# A minibinder against a bacterial GP-PDE domain-containing protein

Our starting design was a helical minibinder of 63 residues, which sat with its first and third helices against a bacterial GP-PDE domain-containing protein. Every structure and binding outcome here was predicted by computer, and none was measured.

The target: MNLKKLLFASALSIAAYGTVQAQNTQVIAHRGFWKTDGSAQNSVAALVKADSINCYGSEFDVWLTADNKLIVDHDGVFKGVRMETSTKKECTSIILDNGENLPTLKQYLDKAKQLKTRLILELKAHKTPEQETRAVEQIVKMIKKMGLTDRTEYITFSRHACKEFIRLAPKGTPVYYLEGDLSPKELKEWGCAGPDYHFNVFKKHPEWIKECHDLGMKVNAWTVNDAKDMEWLIGEGVDFITTNEPVLLQEILKKK

The starting binder: MALPPDLEAHLREVFEAFGLEVPDELTPAKARAILAELLAELGSSDSPEGDILASLTLRVDRV

This is the structural model for those sequences.
């Protein structure tokens, strides 16, 4: 029996195991890639630019207007317009910092069809559960009609909207919960694809990342802009980081 | 008129993380007042902390 050959085979097995166990954390551009020329938060340009740098996905925020139309913006009130209580026309008359009009969801998705990046759609929490159900119904229908189902993931702070996405989206569509107050077991029981939590929740509950993985769920962390926090989360094996610094995160991931 | 127990527990954890002494009785009105003050101190919901506070405000408003 050749002892050197046996030790070499064992070393190869260890290296192969280490390679297989390495997590490949993916980059999600928070409100698109907006910290670059010609871009703005939640703009169509920000989506295009997130795609151009090969982000796993581009995150964006959706409101249902008073006249039951879907628009893309983060703030509930932006430039004096309250999204929930204004019409589509009032909302889309806003000029973003890069000169675009605030887009409808349809305008945003029309561009997305020409791209490859995944669509990380946040439905904002609304005043009533009825508004949220109406929004989820319209969103899921539009995504399906436009052939984007297999490229779309849903996130929300609202427990009601979360359950509605799980109920109404096609089976296998990933839905993540944002608030931070559900354990891995509770998320699994709801049918979530996993947590999409503020990174400090994982500092408080570092065991949750492993527990999620043991339950077959994936882990997202937001909004992580500092290299030290990015490196810690990558080392803990998170599946996604949502960031305003997608280029920085890509540079860190290249060096691991 | 009372906060659901799981929402109250979550609110207490968040308020304590901000360094606040939370009242023994945390009513929806008191919770809303504290959330409004914290949001005003942040200046916007653009920060990660602001997103959590904005979400909690809506949950309290639904009670």
């Amino acid at each position: 029996m050749n002892l050197k050959k046996l030790l070499f085979a064992s070393a190869l097995s260890i290296a192969a195991y280490g390679t297989v166990q390495a997590q490949n954390t993916q980059v999600i551009a928070h409100r698109g890639f907006w910290k670059t020329d010609g871009s703005a938060q939640n703009s169509v340009a920000a989506l295009v630019k997130a795609d151009s740098i090969n982000c796993y996905g581009s995150e964006f925020d959706v409101w249902l207007t008073a006249d039951n139309k879907l628009i893309v913006d983060h703030d509930g009130v932006f430039k004096g317009v309250r999204m929930e209580t204004s019409t589509k026309k009032e909302c889309t008359s806003i000029i973003l910092d890069n000169g675009e009009n605030l887009p409808t969801l349809k305008q945003y998705l029309d561009k997305a069809k020409q791209l490859k990046t995944r669509l990380i759609l946040e439905l904002k929490a609304h005043k009533t559960p009825e508004q949220e159900t109406r929004a989820v119904e319209q969103i899921v229908k539009m995504i399906k009609k436009m052939g984007l189902t297999d490229r779309t993931e849903y996130i929300t702070f609202s427990r009601h909207a979360c359950k509605e996405f799980i109920r109404l989206a096609p089976k296998g569509t990933p839905v993540y919960y944002l608030e931070g107050d559900l354990s891995p077991k509770e998320l699994k029981e709801w049918g979530c694809a996993g947590p999409d939590y503020h990174f400090n929740v994982f500092k408080k509950h570092p065991e949750w990342i492993k527990e999620c993985h043991d339950l077959g769920m994936k882990v997202n962390a937001w909004t992580v802009n500092d290299a030290k926090d990015m490196e810690w989360l990558i080392g803990e094996g998170v599946d996604f980081i949502t960031t305003n610094e997608p280029v920085l995160l890509q540079e860190i991931l290249k060096k691991k | 008129m009372a906060l659901p127990p799981d929402l109250e527990a979550h609110l207490r954890e968040v308020f304590e993380a901000f360094g606040l002494e939370v009242p023994d009785e945390l009513t929806p009105a008191k919770a809303r007042a504290i959330l409004a003050e914290l949001l005003a101190e942040l200046g916007s919901s653009d920060s990660p902390e602001g997103d959590i506070l904005a979400s909690l405000t809506l949950r309290v408003d639904r009670v």

Binder helix 3 ran past the target's Trp222, His198 and Phe157 toward the loop bearing Ala125. Helix 1 met the target's charged Arg159, Glu179, Asp181 and Lys204, while a binder loop reached its Arg31.

## 1. H10K

We begin on helix 1, where lysine replaced the binder's His10, which hydrogen-bonded to target Glu179 and lay against both it and Asp181. The substitution was predicted to be deleterious. No reliable pose emerged, but perhaps the ring's fit mattered more than adding positive charge beside two acids.

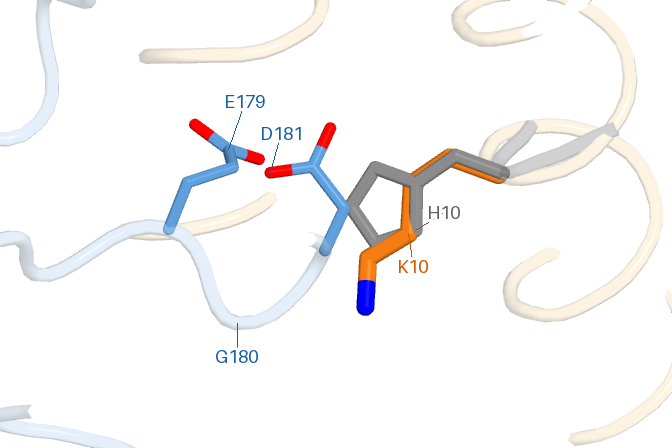
H10K overlaid on the earlier pose, with the old side chain gray, the new one orange, and target Glu179, Gly180 and Asp181 blue. Here and below, any dashes link polar atoms that lie close in one sampled model; the text follows the consensus of the predictions, so the two can differ.

## 2. D6L

One turn away, the binder's Asp6, salt-bridged to target Arg159, became leucine. The change was predicted to be deleterious, and the binder's placement became uncertain. Leucine cannot pair with arginine's charge, so the missing bridge was the likely cost.

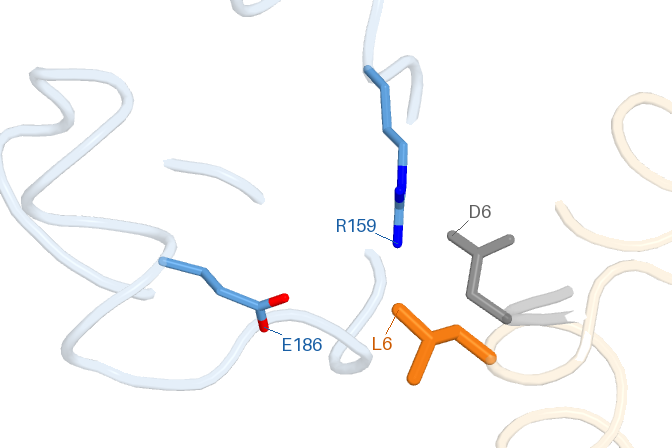
D6L beside target Arg159 and Glu186.

## 3. L58F

On helix 3, phenylalanine replaced the binder's Leu58, which rested on target Ala125. This was predicted to be neutral, so the start remained the running best. The ring reached target Ala125, His126 and Lys127, while binder Asp51 gained a salt bridge to target Lys124 and binder Leu56 met target Glu179. Notice that more contacts brought no advantage; leucine may already have supplied enough bulk.

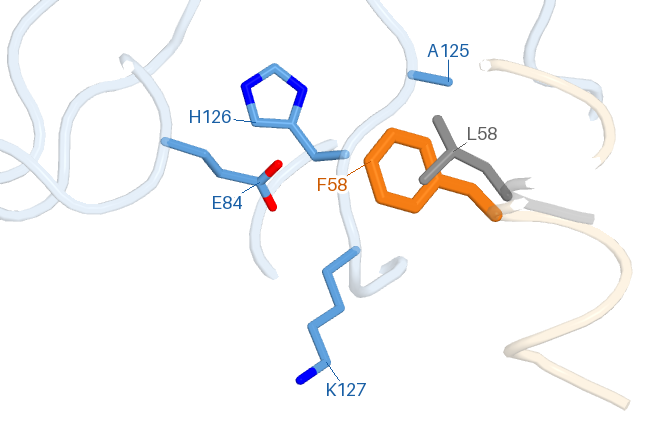
L58F with target Ala125, His126 and Lys127.

## 4. H10R

Back at the binder's His10, arginine replaced the ring that lay on target Glu179 and Asp181. The predicted effect was deleterious, with no dependable pose. Both long, positive side chains had now fared worse, suggesting that histidine's compact shape and hydrogen-bond geometry suited this patch.

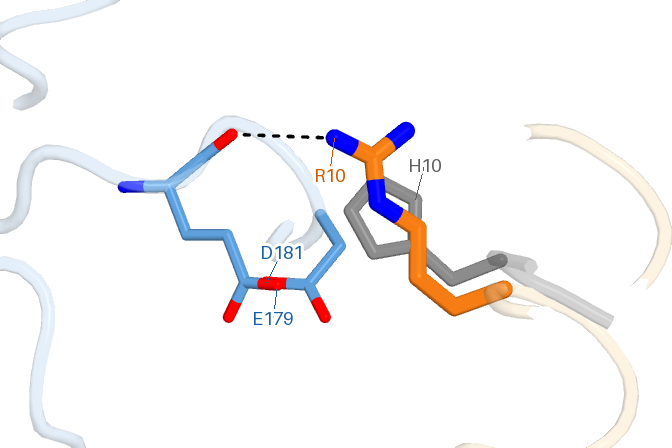
H10R near target Glu179 and Asp181.

## 5. D51H

The binder's Asp51 hydrogen-bonded to target His74 and nestled against Phe157 and Trp222. Histidine in its place was predicted to be deleterious. The complex could not be modelled with confidence, but a bulkier ring without the negative charge plausibly made a poorer partner for His74.

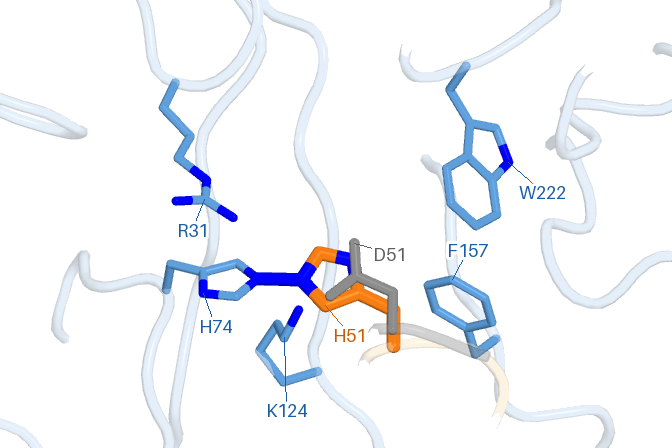
D51H among target His74, Lys124, Phe157 and Trp222.

## 6. L58A

This step trimmed the binder's Leu58, the neighbor of target Ala125, to alanine. It was predicted to be deleterious and left the pose unresolved. Since phenylalanine had been tolerated, the position probably needed a hydrophobic side chain long enough to reach the target loop.

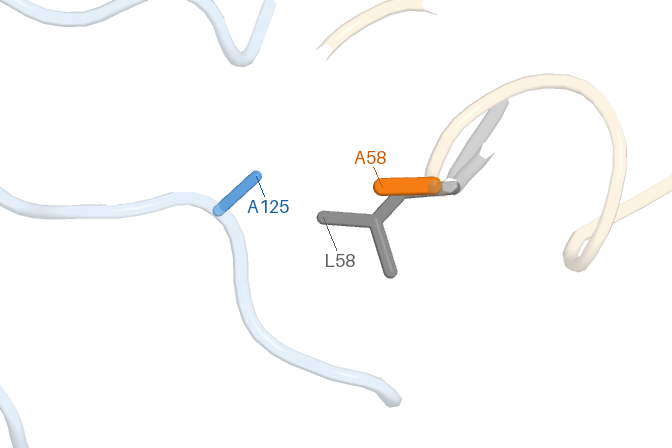
L58A opposite target Ala125.

## 7. R59Q

The binder's Arg59 had mixed surroundings: a salt bridge with target Asp181, but a like charge nearby in target Arg159. Substituting glutamine was predicted to be deleterious. There was no trustworthy pose to inspect, though the bridge was presumably worth more than any relief from repulsion.

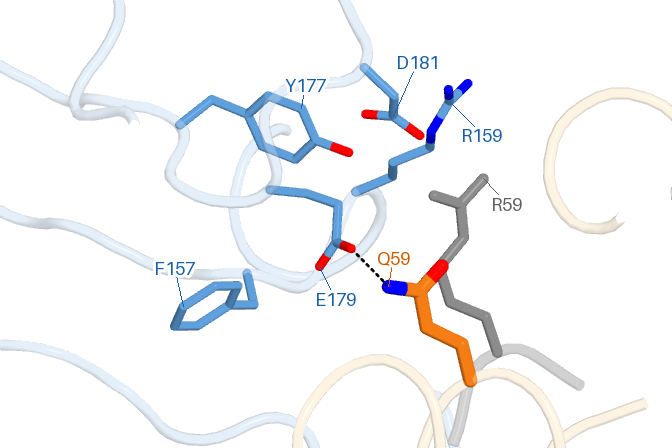
R59Q with target Arg159, Glu179 and Asp181.

## 8. S45N

Now consider the binder loop, where Ser45, just grazing target His74 and Asp75, became asparagine. The substitution was predicted to be beneficial and gave a new running best. Asn45 still only brushed those residues, while farther off binder Arg59 gained a salt bridge to target Glu179. The local contacts did not explain the gain.

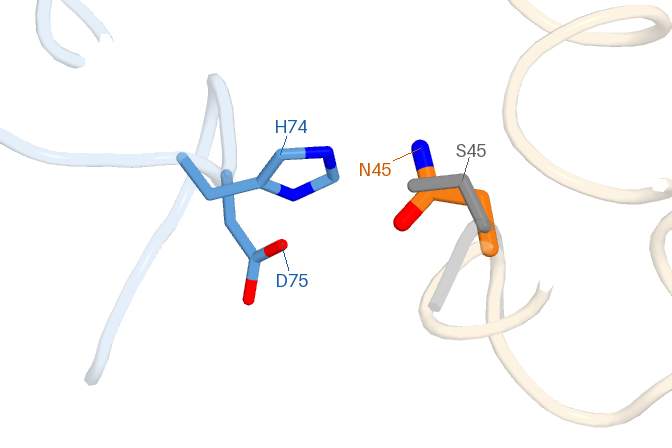
S45N beside target His74 and Asp75.

## 9. D51L

With Asn45 in place, leucine replaced the binder's Asp51, which touched target His74, Phe157 and Trp222. This was predicted to be strongly deleterious, and no convincing pose was found. Aromatic neighbors might seem to invite leucine, but it cannot hydrogen-bond to His74, and the site apparently called for aspartate's polar, charged tip.

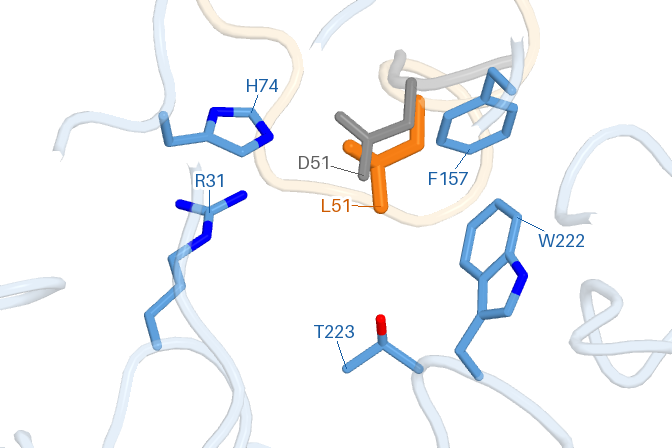
D51L among target His74, Phe157 and Trp222.

## 10. S55N

The binder's Ser55, in helix 3, leaned on target Phe157 and hydrogen-bonded to Glu179. Asparagine here was predicted to be beneficial and was carried forward. It kept both contacts and added a hydrogen bond to the Phe157 backbone, so the longer amide probably helped by spanning both partners. Elsewhere, binder Asp51 gained a salt bridge to target Lys124, and binder Arg59 traded its bridge with target Glu179 for packing against Arg159.

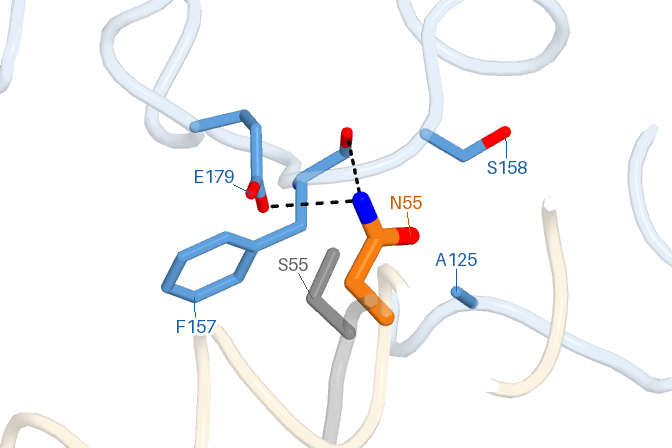
S55N with target Phe157, Ser158 and Glu179.

## 11. A54R

Next door, the binder's Ala54, which had no consistent target contact, became arginine. Predicted to be beneficial, this substitution joined the running best. Arg54 itself only skimmed target His74. However, binder Asp46 gained a backbone hydrogen bond to target Arg31 and contact with Asp75, and binder Pro48 settled against target His30. The benefit may have been indirect, through the seating of the loop and the start of helix 3.

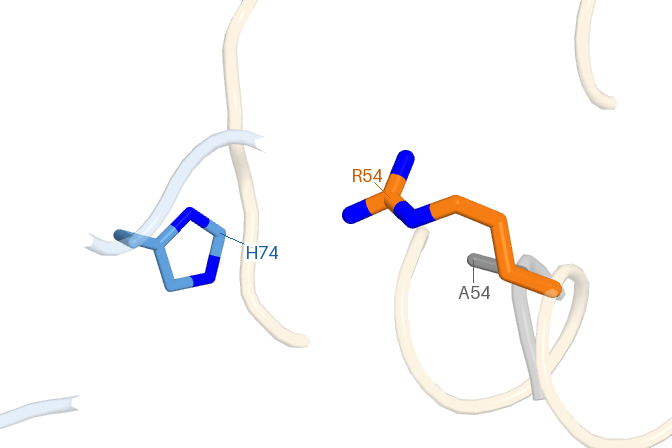
A54R near target His74.

## 12. S47K

Within that binder loop, lysine replaced Ser47, which lightly touched target His74. The step was predicted to be deleterious and was not kept. Lys47 found no steady partner, and although binder Pro48 met target His198, the contacts just gained with target Arg31, Asp75 and His30 disappeared. Lysine seems to have unsettled the loop.

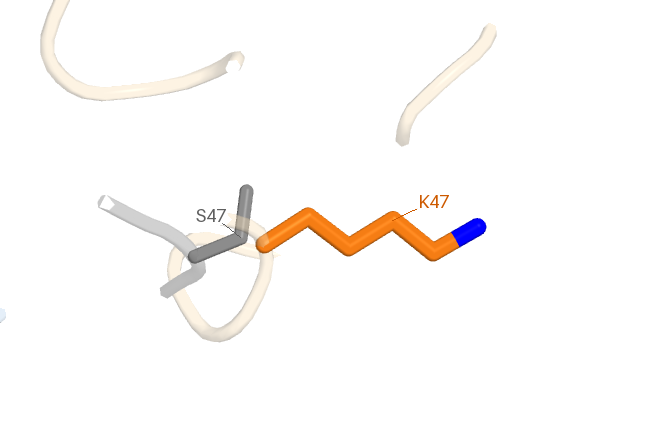
S47K, with no target residue near enough to draw.

## 13. E13L

On helix 1, the binder's Glu13 formed a salt bridge with target Lys204. Exchanging it for leucine was predicted to be strongly deleterious. Leu13 still lay against Lys204, which suggests that the charge pairing, more than mere contact, made this position valuable.

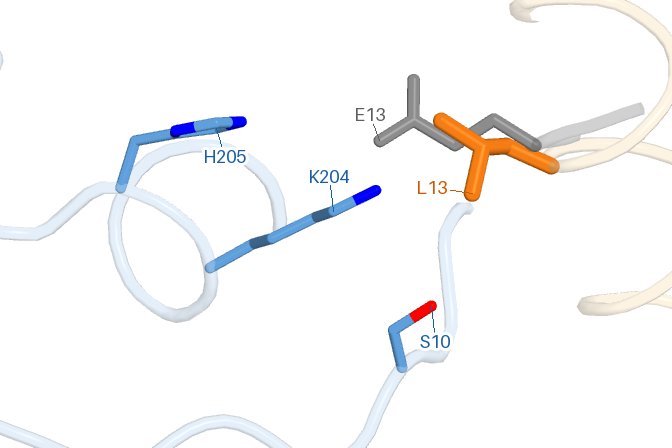
E13L beside target Lys204 and His205.

## 14. L56E

The reverse exchange came on helix 3, where the binder's Leu56, resting against target Glu179, became glutamate. The predicted effect was strongly deleterious, and the binder had no well-defined placement. Setting one acid against another probably caused repulsion while sacrificing leucine's packing.

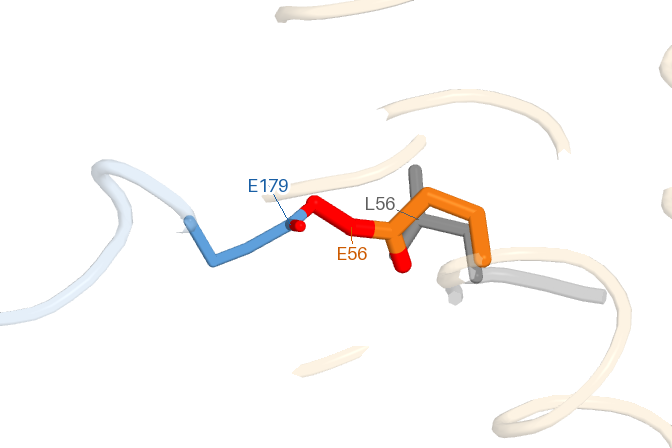
L56E opposite target Glu179.

## 15. R59D

Here aspartate replaced the binder's Arg59, which lay along target Arg159 and bridged to Asp181. The charge reversal was predicted to be strongly deleterious, with no reliable pose. Aspartate could in principle pair with Arg159, but it would also face the acidic Glu179 and Asp181. Together with glutamine's result, this pointed to a need for positive charge and reach.

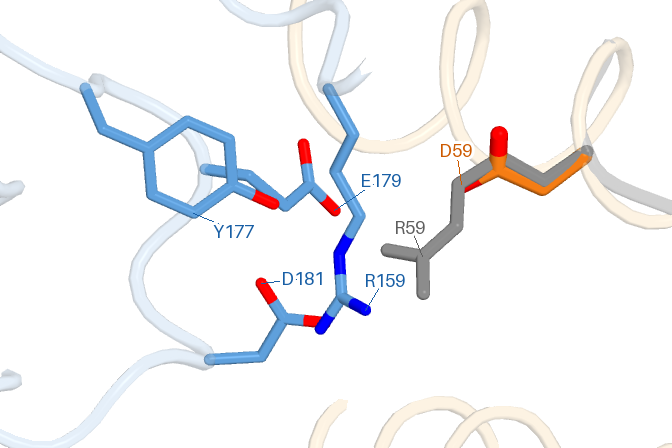
R59D overlaid on the earlier pose, with target Arg159, Glu179 and Asp181.

## 16. D51Q

By now the binder's Asp51 hydrogen-bonded to target His74, bridged to Lys124 and touched Phe157, with the target's acidic Glu122 close by. Glutamine in its place was predicted to be strongly deleterious. Of those contacts, only Phe157 remained, and the binder shifted. New pairings, including binder Arg54 with target Glu84, came alongside losses, including binder Glu49's hydrogen bond to target His198. Histidine, leucine and glutamine all lack a carboxylate, which was likely what this site favored.

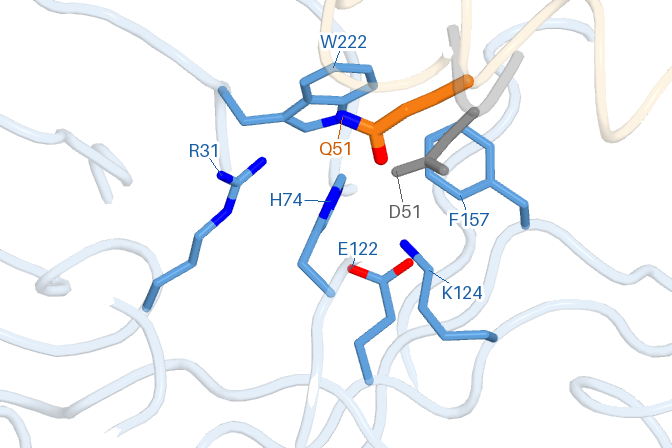
D51Q among target His74, Glu122, Lys124 and Phe157.

## 17. D46S

In the binder loop, Asp46 made a backbone hydrogen bond to target Arg31 and pressed against the like-charged Asp75. Serine was predicted to be beneficial here and was kept. It preserved the Arg31 bond and hydrogen-bonded to Asp75, while binder Asn45 gained a backbone hydrogen bond to target His74 and packing against Asp75. Swapping a repelling charge for a small hydroxyl probably let the loop settle closer.

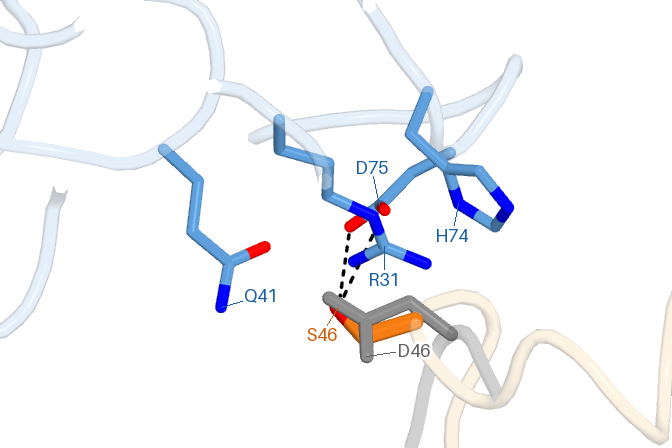
D46S with target Arg31, His74 and Asp75.

## The overall best design

The overall best carried S45N, D46S, A54R and S55N. Its predicted binding was far better than the start's, and its interface was modelled with confidence.

Its sequence: MALPPDLEAHLREVFEAFGLEVPDELTPAKARAILAELLAELGSNSSPEGDILRNLTLRVDRV

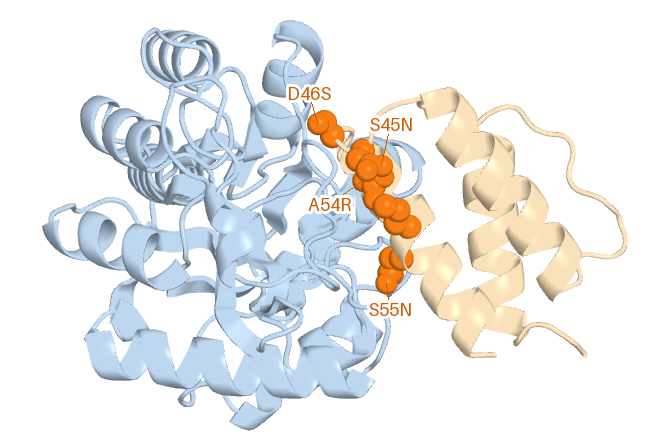
The final complex, with the target pale blue, the binder pale orange, and side chains that differ from the start as orange spheres.

So what does this target want from a binder? On helix 3, the predictions favored aspartate at position 51 for target His74 and Lys124, asparagine at 55 to link target Phe157 and Glu179, and arginine at 59 for target Asp181. They preferred leucine to an acid at 56, a sizeable hydrophobic residue at 58, and arginine at 54, perhaps for indirect reasons. Binder Pro48 and Ile52 covered target Trp222, and binder Arg62 held the target's His126 backbone, though these positions were never varied.

On helix 1, the predictions favored aspartate at 6 and glutamate at 13, facing target Arg159 and Lys204, with histidine at 10 against target Glu179. In the loop, they favored compact, uncharged polar residues: asparagine at 45 and serine at 46 and 47.

They argued against long, positive side chains at binder positions 10 and 47, against acids crowding target Asp75, Glu179 or Asp181, and against removing the charges at binder positions 6, 13, 51 and 59.